A phenylalanine, set in a loop with an aspartate close by on either side, is the most distinctive residue of this site on gas vesicle protein F (gvpF) from Haloferax mediterranei.

The target sequence: MSDNLYTYGVIEQEDIELEIDGVAGAERVYTVDYRTLSAVVSDIDTTDPERTDEDVQVHNTVLQHVLEYDGGRTVVPMSFGMAFKNGRTLKGVMRGARRALRSALNDIEGTVELGVKIITSSEGGVSHDAIRADIGDRLSELSINETENDLFSDRLVVNKSYLVARDRRDDFDAAIDTIEEEYGDELTVQYTGPWAPYNFVDIHIGADQQRGR

The starting antibody Fv: VH: EVQLVESGGGLVKPGGSLRLSCAASGFTFSSYAMSWVRQTPEKRLEWVATISSGGSYTYFPDSVQGRFTISRDNAKNSLYLQMNSLRAEDTAVYYCARQKTYEFWSGYRAFDIWGQGTTVTVSS VL: DIVMTQTPLSLSVTPGQPASISCKSSQRLYHHYGENYLNWYLQKPGQSPQLLIYYVSNRFSGVPDRFSGSGSGTDFTLKISRVEAEDVGVYYCMQGIHLPYTFGGGTKVEIK

The two are predicted to dock like this:
């Protein structure tokens, strides 16, 4: 049995054990406690896991499952590839990051992240500003916070992540449905989530503190 | 048109204090983490401070930790840098910079919009 | 701290000719999807820096396709396939994953 631990994210202290697929072929996801925090982990045979598209998807699937499992919880997600030699090393990193992790958990408590991309069928810049303003006002009122992501195409007029309270999620869903109905074939809406609020926390500390990388 | 405009630079003696401001326009300021980056007289670029979009987190390199404070007022679309106990090596052009948002789980940081800069000179 | 070392310190290039700038990190830069968190900036004379390339190889909005980035691990390269007069300035690489964020020392590109 390897002592190495692959880390997906951090939650309020809670004992969780799940028999689900994990990174690098892991078959179990569980928690390691440090004070009032728990790291969500799997066993792994290396501290430098290979980054593949498949395992990145597995990492995200584990986070999404933990986010929603057994009534849901607040999850501070970690970047792919954070693996530690043993529980002692992991707890040392959590100790060094304790204040930042606690602050992040408090900031995103009871929330999920939802992604929205709006792609127009038209090529007009002026109509883009009007659509952006209309949709922005409607969705921002239903969210706690939002971030803009890259607009990498002239047809991509909204690319935002929204921080939404769990009890407002049905209202947000309904707003998306209403937008789709009102604009019809003028827009394509790509609506994703729920995700752990990755865009609403600054999680750099694991990479700086990881032994050997 | 996205814009960042710095102000508050000037000449100050070692040990003094100075407060820089950055006015943002043309984008939803509260959606972005913001940073200060300085350029020394030798043209080296140095990251100075970052604050999260809601203001909950601040980060500094060791060279300014404990001397500089970063803050924001999202209602006024403004970013601030309070610089205390200034030293000659703090002499630089200070840029306000907008950070690209993370893609999920990447931890990635890049500065996609920069202001014009404001000059701070620390000299006796 | 991760040291970012750029070479050369300066380039003098005939218009229309290619240019290549190297950036080496003191540690490997791991990231999701096999991309490294390595950015390139251009500071034209009298201007503030502007983002050119992010995630090693992704051109920022409005950047011409004559600019390309590549590399992995510790070794990264910015190439300009045909240098134009407007490309004059100082190019900086930056790593944006490990605190503190660090920049290379810059490469000045001039036209002969």

All structures here are model-generated, and all binding outcomes are predicted from them rather than measured. Numbering runs sequentially along each chain. Antibody residues are marked heavy or light, and all others belong to the target. Each design is built on and compared with the template, the best sequence so far. The starting template has no reliable docked position.

Design 1 changes heavy S to K at position 31, Q to H at 99, G to D at 107 and Y to H at 108. Predicted affinity stays just as poor. Neither version docks convincingly, leaving no contacts to interpret.

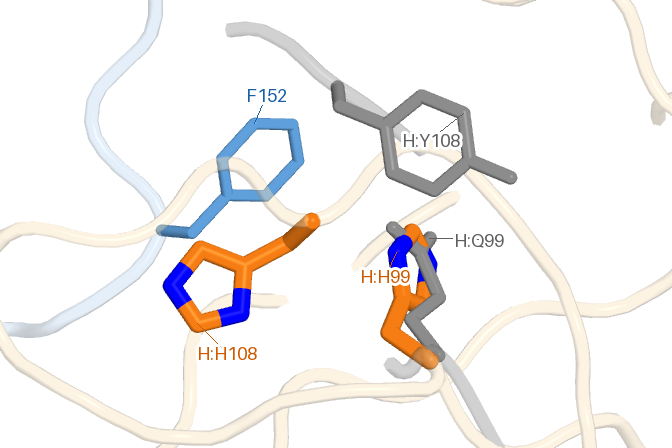
Heavy Q to H at 99 and Y to H at 108 near F152, with the old binder overlaid on the new pose, old side chains gray, new ones orange and target residues blue. Throughout, dashed lines are the polar contacts of just the one model drawn; the text follows the consensus of the predictions, so the two can differ.

Design 2 changes light H to S at position 32 and L to R at 99. It is predicted to be as poor a hit as the template. A smaller polar residue and an added positive charge leave the binding mode undefined.

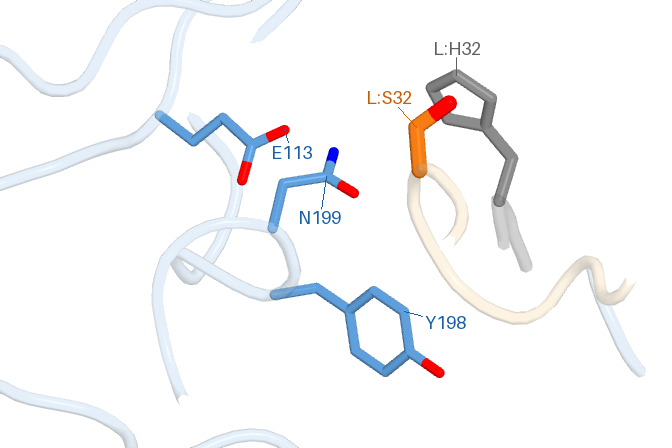
Light H to S at 32 near E113, Y198 and N199, overlaid on the new pose.

Design 3 changes heavy S to K at position 106 and light H to N at 32. This mutant is expected to bind as poorly as the template, and again finds no dependable orientation.

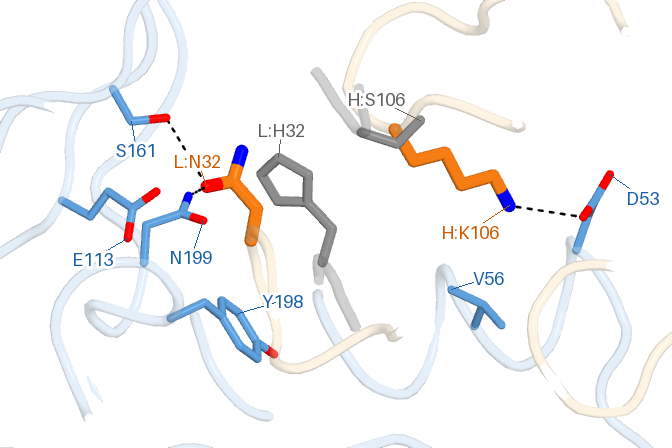
Light H to N at 32 and heavy S to K at 106 with D53, E113 and N199, overlaid on the new pose.

Design 4 changes heavy T to Y at position 101, plus light I to T at 97 and L to R at 99. The modelled complex is no tighter. Its geometry remains uncertain, and the starting sequence stays the template.

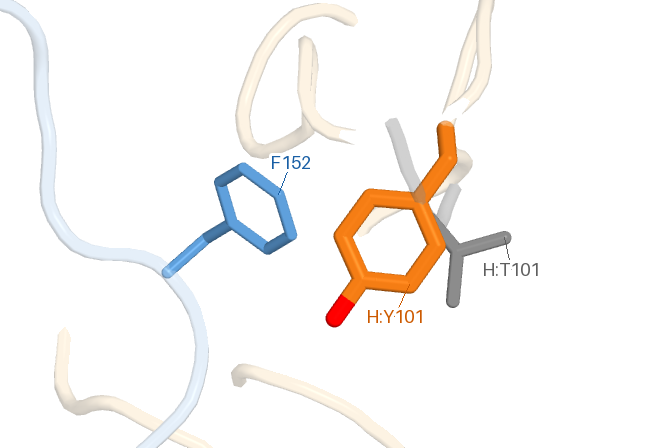
Heavy T to Y at 101 near F152, overlaid on the new pose.

Design 5 changes heavy G to D at position 107, plus light N to K at 58 and L to R at 99. The predicted effect on binding is strongly favorable, and this becomes the template. A defined interface appears: heavy D107 rests against F152, while light K58 and light R99 form salt bridges with D53 and D150, respectively. Pairing basic side chains with separate acidic spots plausibly fixes the orientation. Heavy D107 and light R99 do not help in earlier combinations, so the gain may need light K58 or the set together.

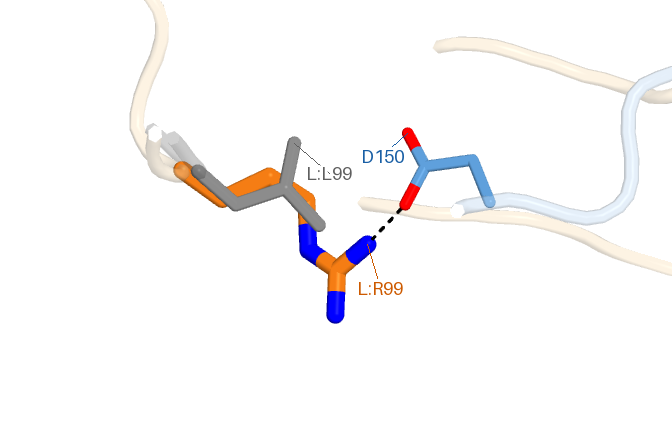
Light L to R at 99 near D150, overlaid on the new pose.

Design 6 changes heavy Y to F at position 57, plus light Y to N at 30, S to Q at 57, K to N at 58 and R to E at 99. Predicted affinity falls sharply, and the defined pose disappears. D53 loses its lysine partner, and D150 would face a like charge. That is a likely cause, although the substitutions also remove the light Y30 ring from Y198 and alter heavy Y57 beside L151 and D154.

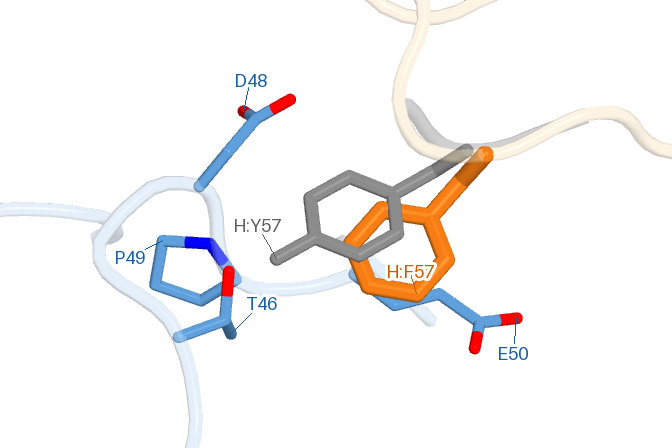
Heavy Y to F at 57 with T46, D48, P49 and E50, overlaid on the new pose.

Design 7 changes heavy S to K at position 31, K to T at 100, T to Y at 101 and E to D at 103, plus light H to N at 32. It is a stronger predicted hit and becomes the template. Heavy Y101 lies against S153, whereas the threonine met F152. Heavy T50 and heavy Q99 now contact F152, and heavy Y57 hydrogen-bonds to the L156 backbone. The other new side chains touch little or nothing, so the gain may reflect better seating of this target loop.

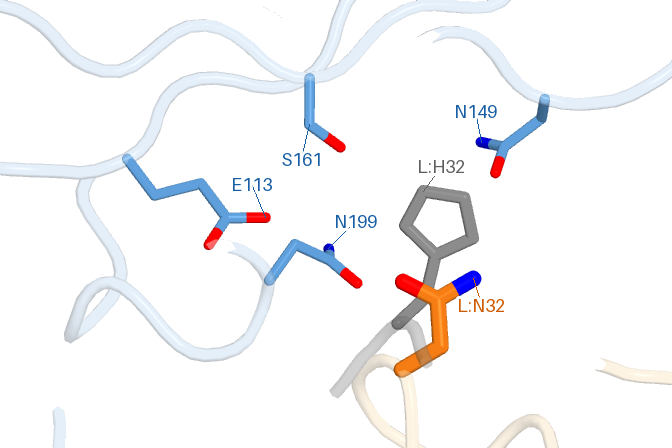
Light H to N at 32 near E113, N149, S161 and N199.

Design 8 changes heavy Q to H at position 99 and Y to T at 101, plus light I to T at 97. The mutant is expected to bind much like the template, which stays. Heavy H99 keeps the F152 contact, heavy T101 gives up S153, and light T97 makes no lasting contact. Gains elsewhere, including heavy Y102 against F152, may offset the losses.

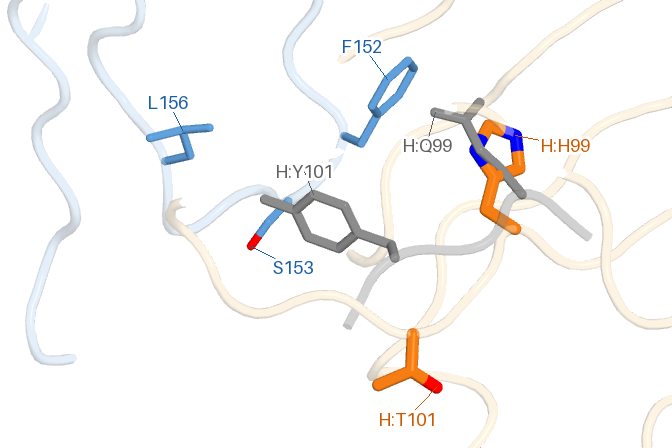
Heavy Q to H at 99 and Y to T at 101 near F152, S153 and L156.

Design 9 changes heavy Q to H at position 99, Y to H at 108 and I to V at 113, plus light N to Q at 32 and I to T at 97. The modelled complex is tighter, and all five carry forward. Both histidines meet F152, which heavy Y108 did not, suggesting a snugger enclosure for its ring. Light Q32 only grazes the target, while heavy V113 and light T97 remain uninvolved. No single substitution can take the credit.

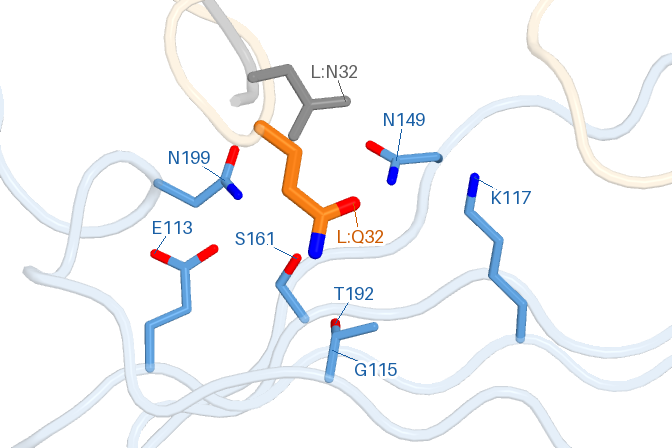
Light N to Q at 32 near E113, K117, S161 and N199.

Design 10 changes heavy S to Q at position 53 and Y to D at 59, plus light R to F at 28 and Y to M at 33. The predicted effect is strongly unfavorable, with no reliable docking. In the template, heavy S53 hydrogen-bonds to F152 and D154, heavy Y59 lies against D150, and light Y33 hydrogen-bonds to T192 and W195. Glutamine may crowd the loop, aspartate may repel D150, and methionine lacks tyrosine's ring and hydroxyl.

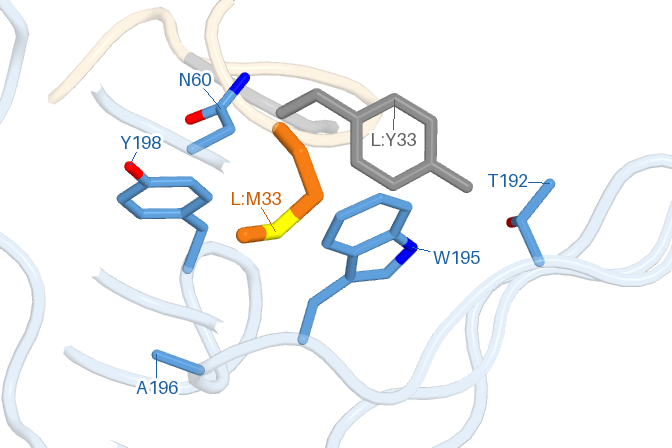
Light Y to M at 33 near N60, T192, W195 and Y198.

Design 11 changes heavy T to Y at position 50 and light Q to N at 32. Computed affinity drops steeply, and the pose is lost. Light N32 is tolerated in design 7, so suspicion falls on heavy Y50. The small threonine sits directly against F152, where a tyrosine probably cannot fit.

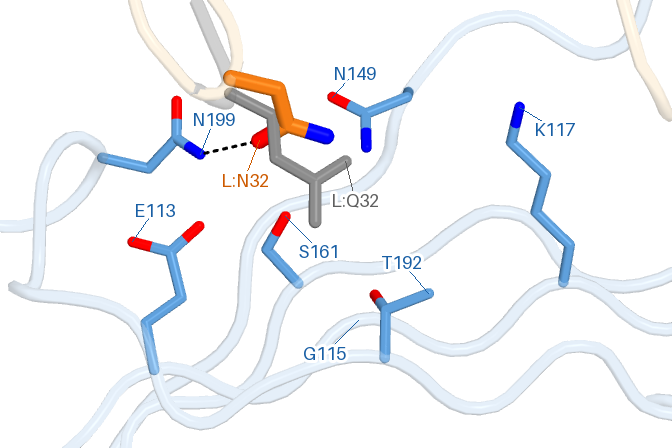
Light Q to N at 32 near E113, N149, S161 and N199.

Design 12 changes light Q to N at position 32 and F to A at 60. It is a comparable predicted hit, and the template stays. Light N32 still brushes N149 and N199, and neither residue at light position 60 engages the target. This strengthens the case against heavy Y50.

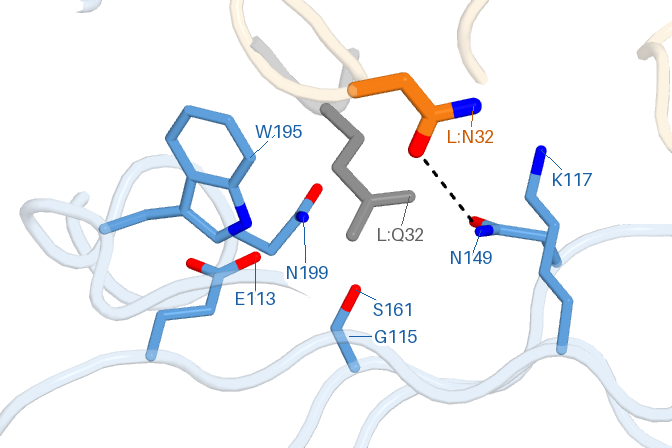
Light Q to N at 32 near N149, S161, W195 and N199.

Design 13 changes heavy S to H at position 35, plus light Q to N at 32, G to N at 34 and F to A at 60. The mutant is expected to bind slightly more avidly and becomes the template. Light N34 keeps glycine's backbone bond to R51, adds hydrogen bonds to H59, N60, Y198 and the F80 backbone, and nestles against S79 and F80. Light N32 now bonds to S161 and N199, and heavy H35 skims F152. Comparison with design 12 points to light N34, heavy H35 or both. Heavy W105 loses its hold on K117 and I119, perhaps limiting the gain.

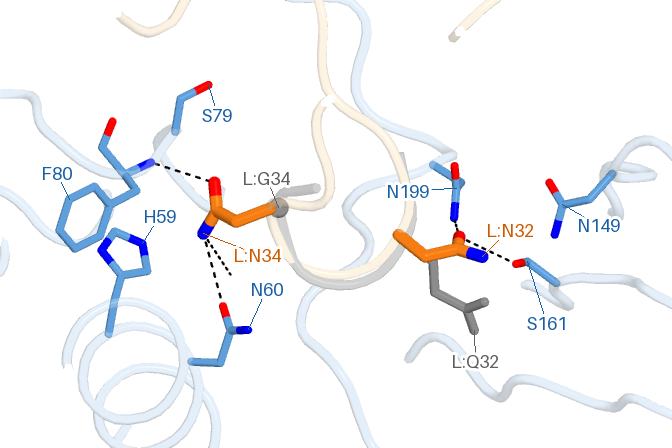
Light G to N at 34 and Q to N at 32 near H59, N60, F80, S161 and N199.

Design 14 changes light R to H at position 28 and N to D at 36. The modelled complex is about as tight as the template's. Light D36 turns a glancing contact with R51 into a salt bridge, while light H28 stays peripheral. Hydrogen bonds from light N32 to S161 and light N34 to H59 disappear, possibly cancelling the benefit.

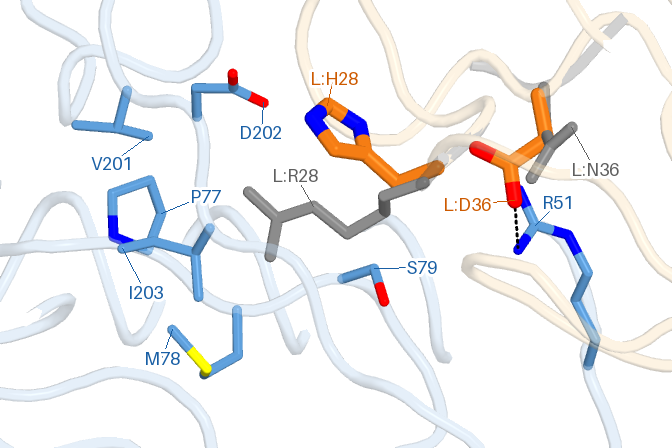
Light R to H at 28 and N to D at 36 near R51, V201 and I203.

Design 15 changes heavy D to E at position 107 and light N to D at 36. The predicted effect is essentially null. The longer heavy E107 still rests on F152, and the R51 salt bridge forms again, but light N32 loses its bonds to S161 and N199.

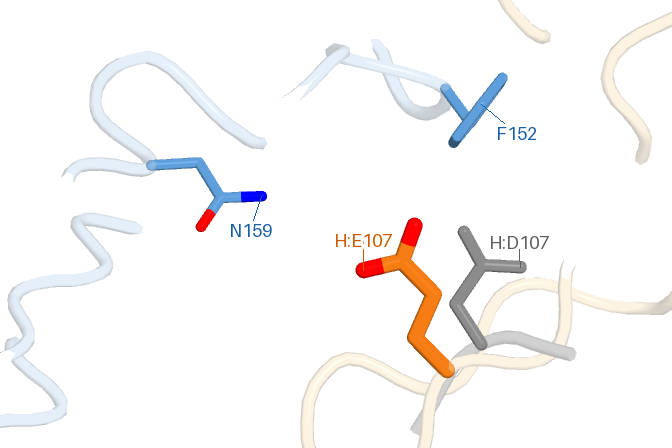
Heavy D to E at 107 near F152 and N159.

Design 16 changes heavy S to K at position 106, plus light N to D at 36 and V to G at 56. Predicted affinity holds steady. R51 gains the salt bridge but loses the valine's packing, and heavy K106, like the serine, finds no partner. Light N32 and light N34 again shed hydrogen bonds.

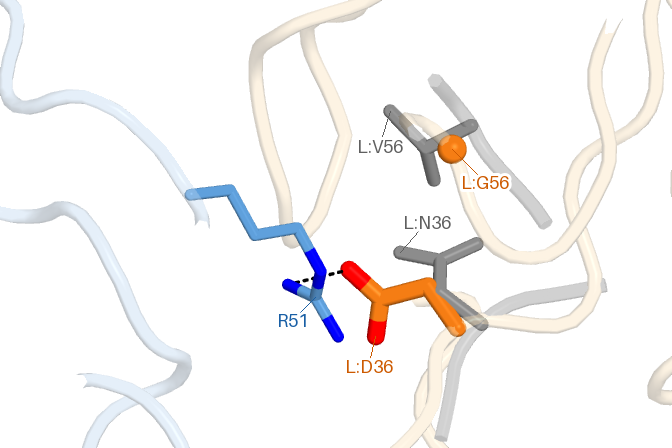
Light N to D at 36 and V to G at 56 near R51.

Design 17 changes heavy Q to K at framework position 65, plus light R to H at 28 and N to D at 36. It is a comparable predicted hit, so the template stays. Heavy K65 makes no steady contact, light H28 bonds to I203 and H204, and light D36 pairs with R51, while the bonds to S161 and H59 lapse. Every design containing light D36 loses nearby hydrogen bonds, suggesting that it trades one interaction for another.

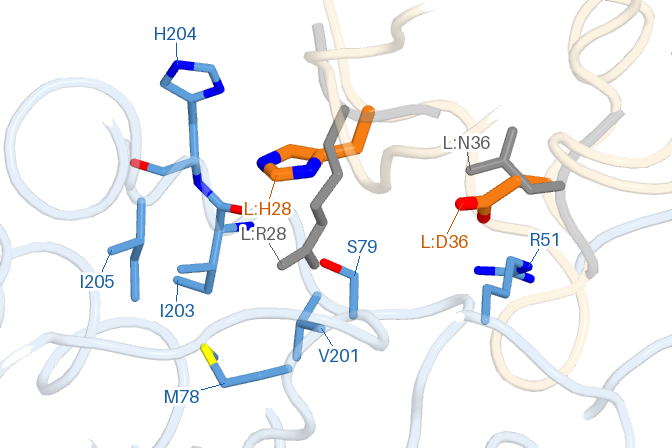
Light R to H at 28 and N to D at 36 near R51, I203 and H204.

The best overall is design 13, with a confidently modelled interface and far better predicted binding than the start: VH: EVQLVESGGGLVKPGGSLRLSCAASGFTFSKYAMHWVRQTPEKRLEWVATISSGGSYTYFPDSVQGRFTISRDNAKNSLYLQMNSLRAEDTAVYYCARHTYYDFWSDHRAFDVWGQGTTVTVSS VL: DIVMTQTPLSLSVTPGQPASISCKSSQRLYHNYNENYLNWYLQKPGQSPQLLIYYVSKRASGVPDRFSGSGSGTDFTLKISRVEAEDVGVYYCMQGTHRPYTFGGGTKVEIK

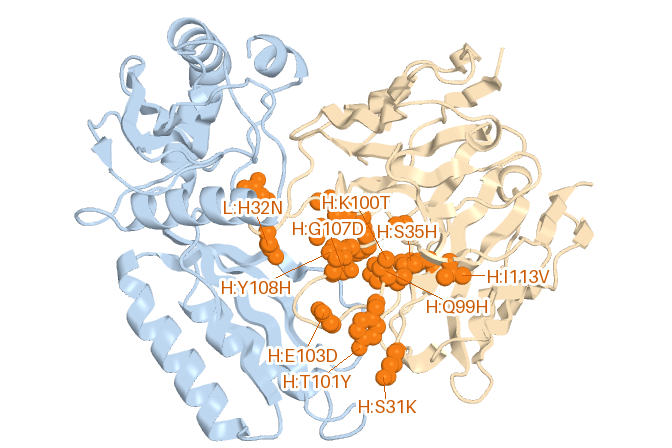
The whole complex, with the target pale blue, the binder pale orange and side chains that differ from the start as orange spheres.

The predictions favor a binder that encloses F152, using small residues at heavy 33 and 50 alongside heavy H99, heavy D107 and heavy R109. Serines and glycines at heavy 52 to 56 hydrogen-bond to that target loop, chiefly at D154, while aromatic rings at heavy 57, 59, 102 and 104 pack around it. Positive charges suit the target's acids: light K58 for D53, and light R99 and heavy R109 for D150. Tyrosines at light 30 and 33 cover Y198 and W195, and asparagines at light 32 and 34 match the neighboring polar groups.

The predictions argue against bulk at heavy 50 and, on evidence from grouped substitutions, against acids facing D150 or removing light K58 and those light tyrosines. An extra salt bridge to R51 brings no predicted gain in any combination tried.